The surface under the binder was a mix of strands, loops and a short stretch of helix, with arginines and acidic residues scattered around a few exposed hydrophobic side chains. It belonged to a TNase-like domain-containing protein from the DPANN group, and the binder was an antibody Fv. All structures and changes in binding described here came from computation, not experiment.

Target sequence: MRRKVKRVLDKDTFETYTKVNGSNFVRIDGMHGAELNTALGRKQRDQMKRKIQGKIVTVQPIGRSYGRVVAKVRHKRRLLR

Starting design, with VH and VL each numbered sequentially: VH: EVQLVESGGGLVQPGGSLRLSCAASGFTVSSRAMHWVRQAPGKGLEWVAGIRLSKGTTYYADSVKGRFTISADTSKNTAYLQMNSLRAEDTAVYYCARQIDDDRYVLDYWGQGTLVTVSS VL: DIQMTQSPSSLSASVGDRVTITCRASQDVGYRLAWYQQKPGKAPKLLISWAFRLQSGVPSRFSGSGSGTDFTLTISSLQPEDFATYYCQQSYSRRLTFGQGTKVEIK

Predicted complex (target, then binder):
């Protein structure tokens, strides 16, 4: 399904305007939670923000993780990893 | 329903030891990181220690490192805080709290607190 | 450690007032900020996570905003049950840190 990204919250989590399976919060499958208190973690978040915030992505739900939908996510037909 | 019940607080002399317990219900302590947060009388909140049992990780505030040990027992569904070499500045209400998920250091459920008084 | 600074330390307000509390982090925490309410003799209660996401059961008069280093908690129309102390907490680092608290009192 296609969803517009409202806000990128960190490198692997974003908010959509329209719910995905009951949640506006999507966790990108296949991305590990780098420690955000590191320069690398902040850089990765900022890179994801520049890539997808305000853009349309393809969301393929595969599960849930505590208030988030876990999904395979594509931008411009490329899987986000 | 998620509940956390602290116990083991009391009056102790400086240099003494005390063990706090946090009995959990409505979830398993191994499924979430667990934390201790304290509040000195009339003061704000101060994080003390955290444990993620499934990852075998523990971590401490600098003010208690080397003196306090956080642990958990899955068979009793209980988290613990062993407090050694207690000082007057350790006097506080100690809260046990559950972390909301693995990605966010947010505390979604708290116990009622147990008072620890360190006094001569 | 990440220092969290709240302002004001206390305020007096009447029922129906709009109340605004600010919180500043010493470094960029993104949206990883929580707000808690604490009433005398009680444990803190989680109000907001992700800087703006209301926890289930929290009245809609509470709202959060901000990202990075500057954050705001707003109560649009203060109710009698809202007189309490409010804490912000950065949820970015595993070494959790809280603001010093803001006491909201009856005028």
């Amino acid at each position: 399904m296609r969803r517009k990204v409202k806000r990128v919250l960190d490198k692997d989590t974003f908010e959509t305007y329209t719910k995905v399976n009951g949640s506006n919060f999507v966790r990108i499958d296949g991305m590990h939670g780098a420690e955000l208190n590191t320069a690398l973690g902040r850089k990765q978040r900022d890179q994801m923000k520049r890539k997808i915030q305000g853009k349309i992505v393809t969301v393929q739900p595969i599960g849930r993780s505590y208030g988030r939908v876990v999904a395979k996510v594509r931008h411009k037909r490329r899987l986000l990893r | 329903e998620v509940q956390l019940v602290e116990s083991g607080g009391g009056l102790v002399q400086p240099g003494g030891s005390l063990r706090l317990s946090c009995a959990a219900s409505g979830f398993t302590v191994s499924s979430r990181a667990m934390h201790w947060v304290r509040q000195a009388p009339g003061k704000g909140l101060e994080w003390v220690a955290g444990i993620r049992l499934s990852k075998g990780t523990t971590y401490y505030a600098d003010s208690v490192k080397g003196r306090f040990t956080i642990s958990a027992d899955t068979s009793k569904n209980t988290a613990y805080l062993q407090m050694n070499s207690l000082r007057a500045e350790d006097t506080a209400v100690y809260y046990c709290a559950r972390q909301i998920d693995d990605d966010r250091y947010v505390l979604d459920y708290w116990g009622q607190g147990t008072l620890v008084t360190v006094s001569s | 450690d990440i220092q969290m600074t709240q302002s004001p330390s206390s305020l007096s307000a009447s029922v129906g007032d709009r109340v605004t509390i600010t919180c500043r982090a010493s470094q960029d925490v993104g949206y990883r900020l929580a707000w808690y309410q604490q009433k005398p003799g009680k444990a803190p209660k989680l109000l907001i996570s992700w800087a703006f996401r209301l926890q289930s059961g929290v009245p809609s008069r509470f709202s959060g905003s901000g990202s990075g280093t500057d954050f705001t908690l707003t109560i649009s129309s203060l109710q009698p049950e809202d007189f309490a102390t409010y804490y912000c907490q950065q949820s970015y680092s595993r070494r959790l840190t809280f603001g010093q608290g803001t006491k909201v009192e009856i005028k």

At the outset, VL laid aromatic side chains over Arg7, Leu9 and Phe25 of the target, with salt bridges to Asp10 and Arg45 nearby. VH met the target's Tyr66 and Arg68, mainly through CDR-H3. Below, binder residues are marked VH or VL, and all others belong to the target.

Trial 1 made the mutation VL R53L, and the modelled interaction got weaker. In CDR-L2, the arginine had rested against Phe25 and hydrogen-bonded to the backbone of Gly67. Leucine could plausibly keep the nonpolar contact but has no side-chain donor. The variant could not be placed with confidence, so that explanation remained an inference.

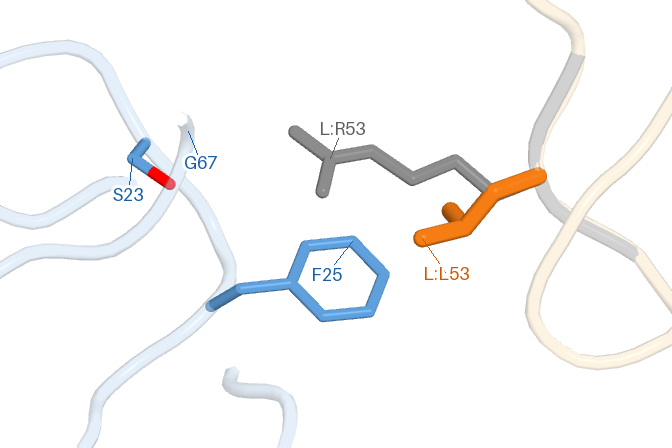
VL R53L laid onto the earlier design's pose beside Ser23, Phe25 and Gly67, with the old side chain gray, the new one orange and target residues blue. Here and below, any dashes link polar atoms that lie close in one sampled model; the discussion ignores those that don't recur across predictions.

In trial 2, VL G30Q was predicted to destabilize the complex severely. This CDR-L1 glycine had only grazed Arg45, and the glutamine variant had no reliable binding geometry. With so little direct contact to lose, the trouble may have been a lack of room or a backbone shape that needed glycine.

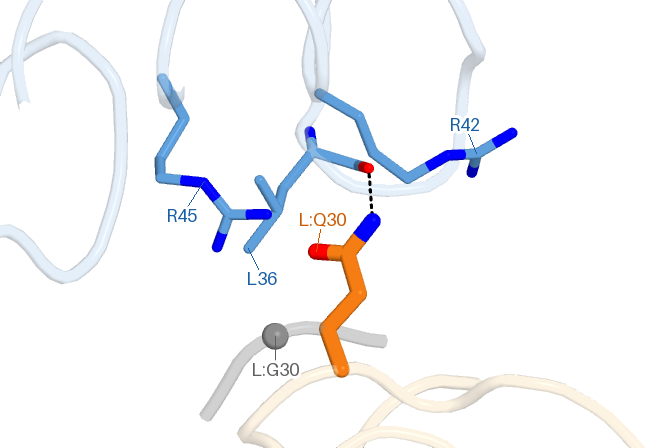
VL G30Q near Leu36, Arg42 and Arg45.

Trial 3 tested VL G30Y, and the predicted effect was negative. A tyrosine ring can stack against an arginine such as Arg45, but no dependable pose emerged to support that. The penalty was milder than with the smaller glutamine, so bulk alone did not explain the pattern.

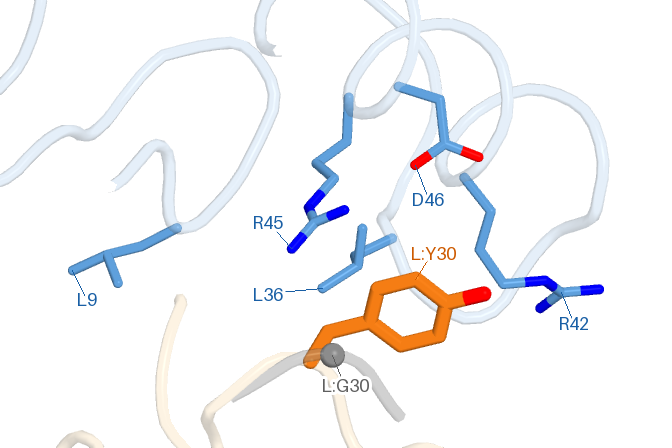
VL G30Y with Leu9, Leu36, Arg42, Arg45 and Asp46.

With VH D101I in trial 4, the modelled interaction became much weaker. The CDR-H3 aspartate had lain against Tyr66 and formed a salt bridge with Arg68. Isoleucine offered that arginine no countercharge, a likely reason for the loss, although the variant's placement was too uncertain to confirm it.

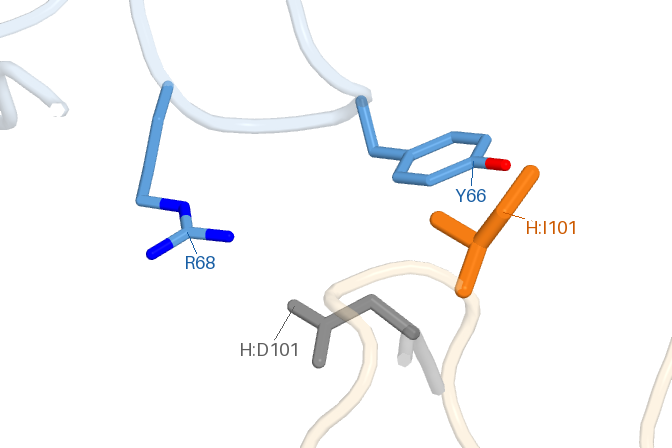
VH D101I beside Tyr66 and Arg68.

Trial 5, VL Y31Q, had a strongly negative predicted effect. The CDR-L1 tyrosine had covered Arg7 and Leu9 on a target strand, and without it the model settled on no convincing pose. A flat ring suits both an arginine and a leucine, and a flexible, polar glutamine was presumably a poor substitute.

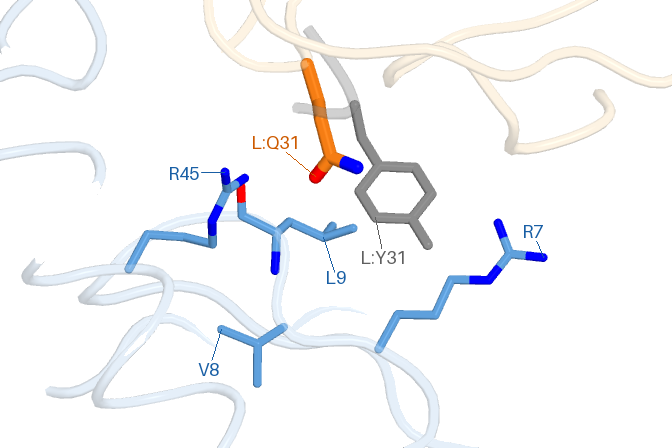
VL Y31Q with Arg7, Val8, Leu9 and Arg45.

Trial 6 introduced VL Q27E, which was predicted to stabilize the complex greatly. The CDR-L1 glutamine had hardly reached Arg42, whereas glutamate formed a salt bridge with it. VL Asp28 also gained a backbone hydrogen bond to Arg42, while VL Tyr92 traded its hydrogen bond with that arginine for one to the backbone of Thr38. The two side chains are nearly the same shape, so the benefit probably came from adding negative charge beside the helical Arg42 and Arg45. This variant became the running best.

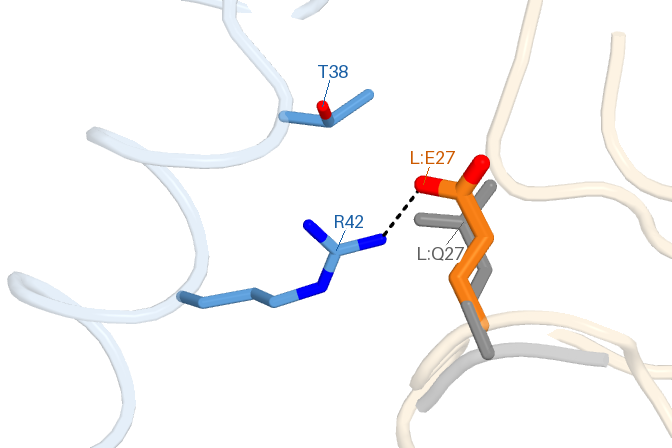
VL Q27E near Thr38 and Arg42.

Trial 7 combined VL G30S with VL R32K, and the modelled interaction weakened. Where glycine had made almost no contact, serine sat against Arg45 and hydrogen-bonded to it and to the backbone of Leu9. Lysine kept the arginine's salt bridge to Asp10 and packed against that residue, and VH Asp103 closed up on Arg68. These contacts looked favorable and did not explain the result. The pair was dropped.

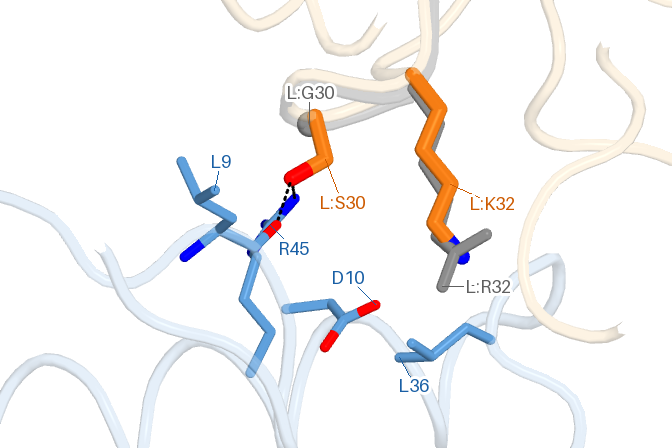
VL G30S and R32K among Leu9, Asp10, Leu36 and Arg45.

In trial 8, VL D28K together with VL Y92A was predicted to destabilize the complex badly. The aspartate had paired with Arg45 and contacted Arg42, while the CDR-L3 tyrosine had leaned on Arg42 and hydrogen-bonded to the Thr38 backbone. No trustworthy pose was found. A lysine facing these arginines would be expected to repel them, but this trial could not separate that from the loss of the ring.

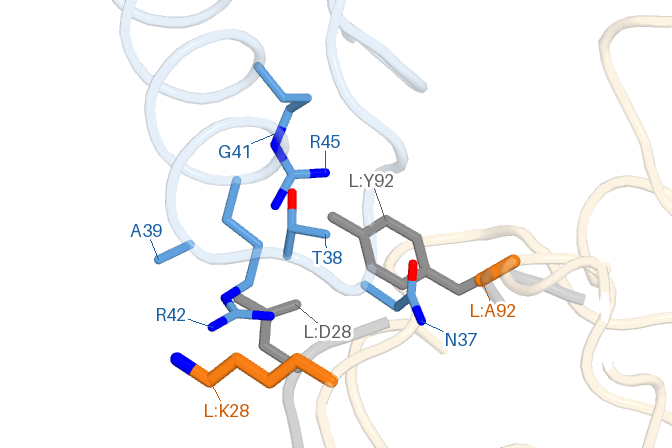
VL D28K and Y92A with Asn37, Thr38, Ala39, Gly41, Arg42 and Arg45.

Trial 9 took VL R32K alone, and the predicted effect was positive. The Asp10 salt bridge survived, and both the lysine and VL Trp50 now packed against that aspartate. VH Asp103 again drew against Arg68, and VL Tyr92 gained a hydrogen bond to the Arg42 backbone. The slimmer cation may have allowed a closer fit around Asp10. It was carried forward into the running best.

The comparison also traced the loss in trial 7 to VL G30S. Glutamine, tyrosine and even a hydrogen-bonding serine had all fared worse than glycine, which suggested that the loop conformation depended on having no side chain there.

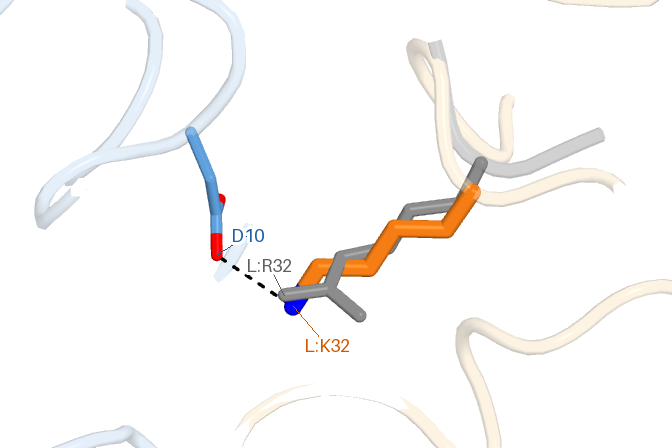
VL R32K beside Asp10.

VL W50N, in trial 10, left the modelled interaction far weaker. The CDR-L2 tryptophan had spanned Leu9, Asp10, Thr13 and Phe25, and the variant could not be positioned reliably. A small, polar asparagine probably left much of that partly hydrophobic patch uncovered.

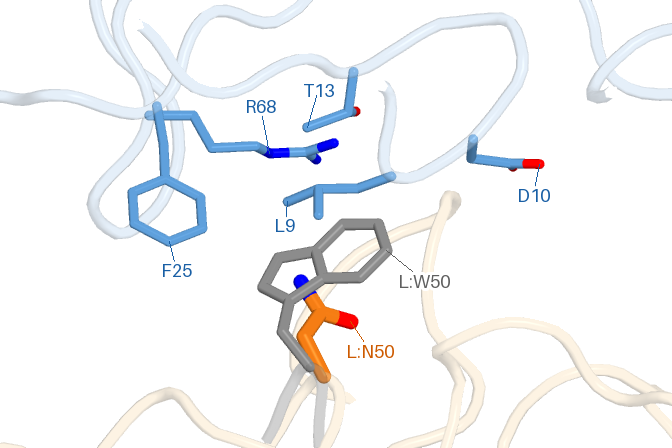
VL W50N laid onto the earlier design's pose, with Leu9, Asp10, Thr13, Phe25 and Arg68.

Trial 11 paired VH R52Y with VH R104N and was predicted to stabilize the complex. Position 52 in CDR-H2 made no lasting target contact as either residue. In CDR-H3, VH Arg104 had sat near the like-charged Arg68, and asparagine removed that apposition without making a stable contact of its own. VH Asp102 gained a salt bridge to Arg27, and VL Arg53 a hydrogen bond to Ser23. Against that, VH Asp103 lost its packing on Arg68 and came near the like-charged Asp10, and VL Tyr92 lost its bond to the Arg42 backbone.

Less positive charge opposite an arginine-rich surface was a plausible explanation, but neither mutation was tested alone. Both entered the running best.

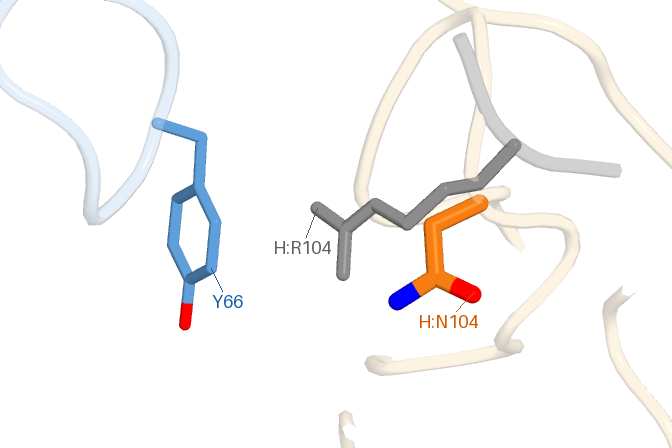
VH R104N near Tyr66.

For trial 12, VH S31D, the predicted effect was essentially neutral. The CDR-H1 serine had no persistent target contact, and aspartate merely brushed Tyr66. Extra negative charge apparently offered little without a cation in reach, and the mutation was not kept.

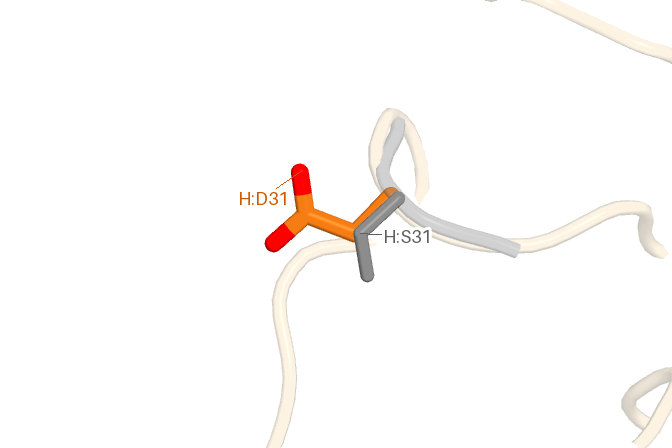
VH S31D, with no target residue close enough to be drawn.

In trial 13, VH I100V with VL R53L weakened the modelled interaction sharply. Valine still touched Tyr66, as isoleucine had. Leucine stayed on Phe25 but gave up the arginine's hydrogen bonds to Ser23 and the Gly67 backbone, along with its packing on Gly67. VL Phe52 also lost contact with Glu15, though VL Tyr92 regained its bond to the Arg42 backbone. Together with trial 1, this pointed to the arginine's polar contacts as important, while the valine's share stayed unknown.

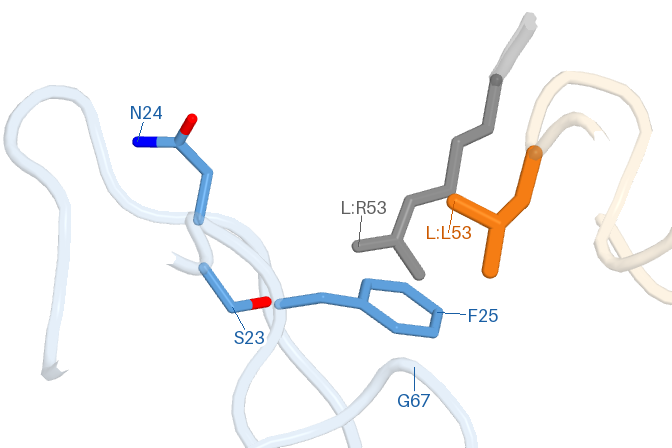
VL R53L with Ser23, Asn24, Phe25 and Gly67.

Trial 14, VL Y92M, left the modelled interaction about the same. Tyrosine had packed against Asn37 and Arg42 and hydrogen-bonded to the Thr38 backbone. Methionine lost that bond but lay against Thr38 and Arg42, so neither ring nor hydroxyl seemed essential. The running best kept its tyrosine.

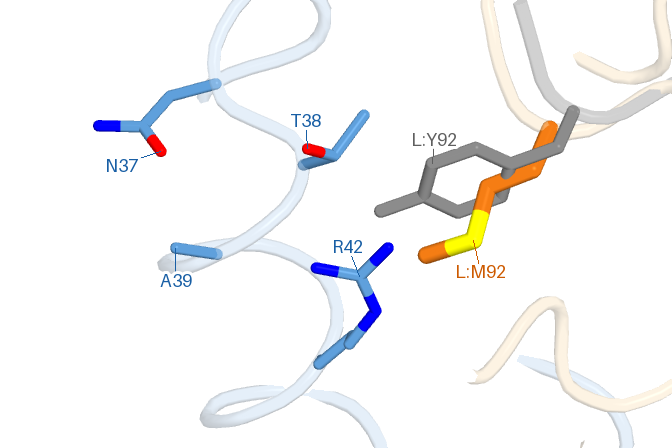
VL Y92M beside Asn37, Thr38, Ala39 and Arg42.

VL Y92S in trial 15 was predicted neither to stabilize nor to destabilize the complex appreciably, and was not adopted. Serine gave up the tyrosine's contacts and only skimmed Glu35, Leu36 and Asn37. VL Asp28 lost its backbone bond to Arg42, and VL Trp50 its packing on Asp10. In possible compensation, Glu35 gained a hydrogen bond from VH Tyr105 and a salt bridge from VL Arg94, while VL Lys32 met Leu36. This tolerance of a small residue made VL D28K the likelier culprit in trial 8, although the background and the replacement differed.

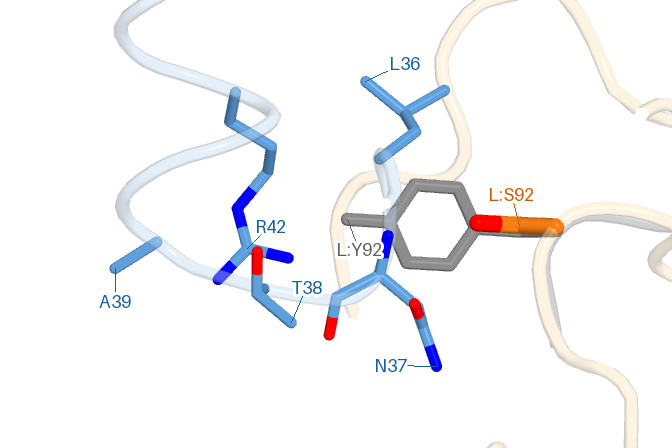
VL Y92S with Leu36, Asn37, Thr38, Ala39 and Arg42.

The best design overall was therefore the one from trial 11, carrying VL Q27E, VL R32K, VH R52Y and VH R104N. Its interface was modelled with confidence, and its predicted binding was far stronger than that of the starting design.

Final design: VH: EVQLVESGGGLVQPGGSLRLSCAASGFTVSSRAMHWVRQAPGKGLEWVAGIYLSKGTTYYADSVKGRFTISADTSKNTAYLQMNSLRAEDTAVYYCARQIDDDNYVLDYWGQGTLVTVSS VL: DIQMTQSPSSLSASVGDRVTITCRASEDVGYKLAWYQQKPGKAPKLLISWAFRLQSGVPSRFSGSGSGTDFTLTISSLQPEDFATYYCQQSYSRRLTFGQGTKVEIK

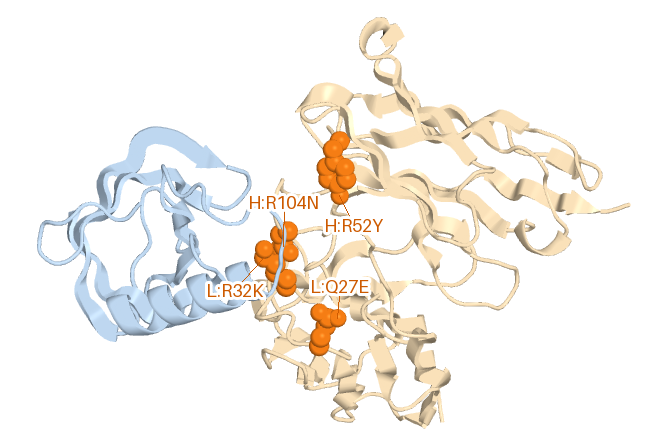
The whole final complex, with the target pale blue, the binder pale orange and side chains that differ from the start as orange spheres.

For this target, the predictions favored an aromatic center flanked by well-matched charges. VL Tyr31 and Trp50 covered the strand surface around Arg7, Leu9 and Phe25, as did the untested VL Phe52. Acidic residues at VL 27 and 28 suited Arg42 and Arg45, and the aspartates at VH 101 to 103 faced Arg27 and Arg68. Positive charge belonged where it had a specific partner: lysine at VL 32 for Asp10, and arginine at VL 53 to lie on Phe25 and hydrogen-bond to Ser23 and Gly67. VL 30 was best left as glycine, whereas VL 92 and VH 31 had some latitude. The predictions argued against exchanging the central rings for smaller polar groups, replacing VH Asp101 or VL Arg53 with hydrophobic residues and, more tentatively, placing cations opposite the target's arginines.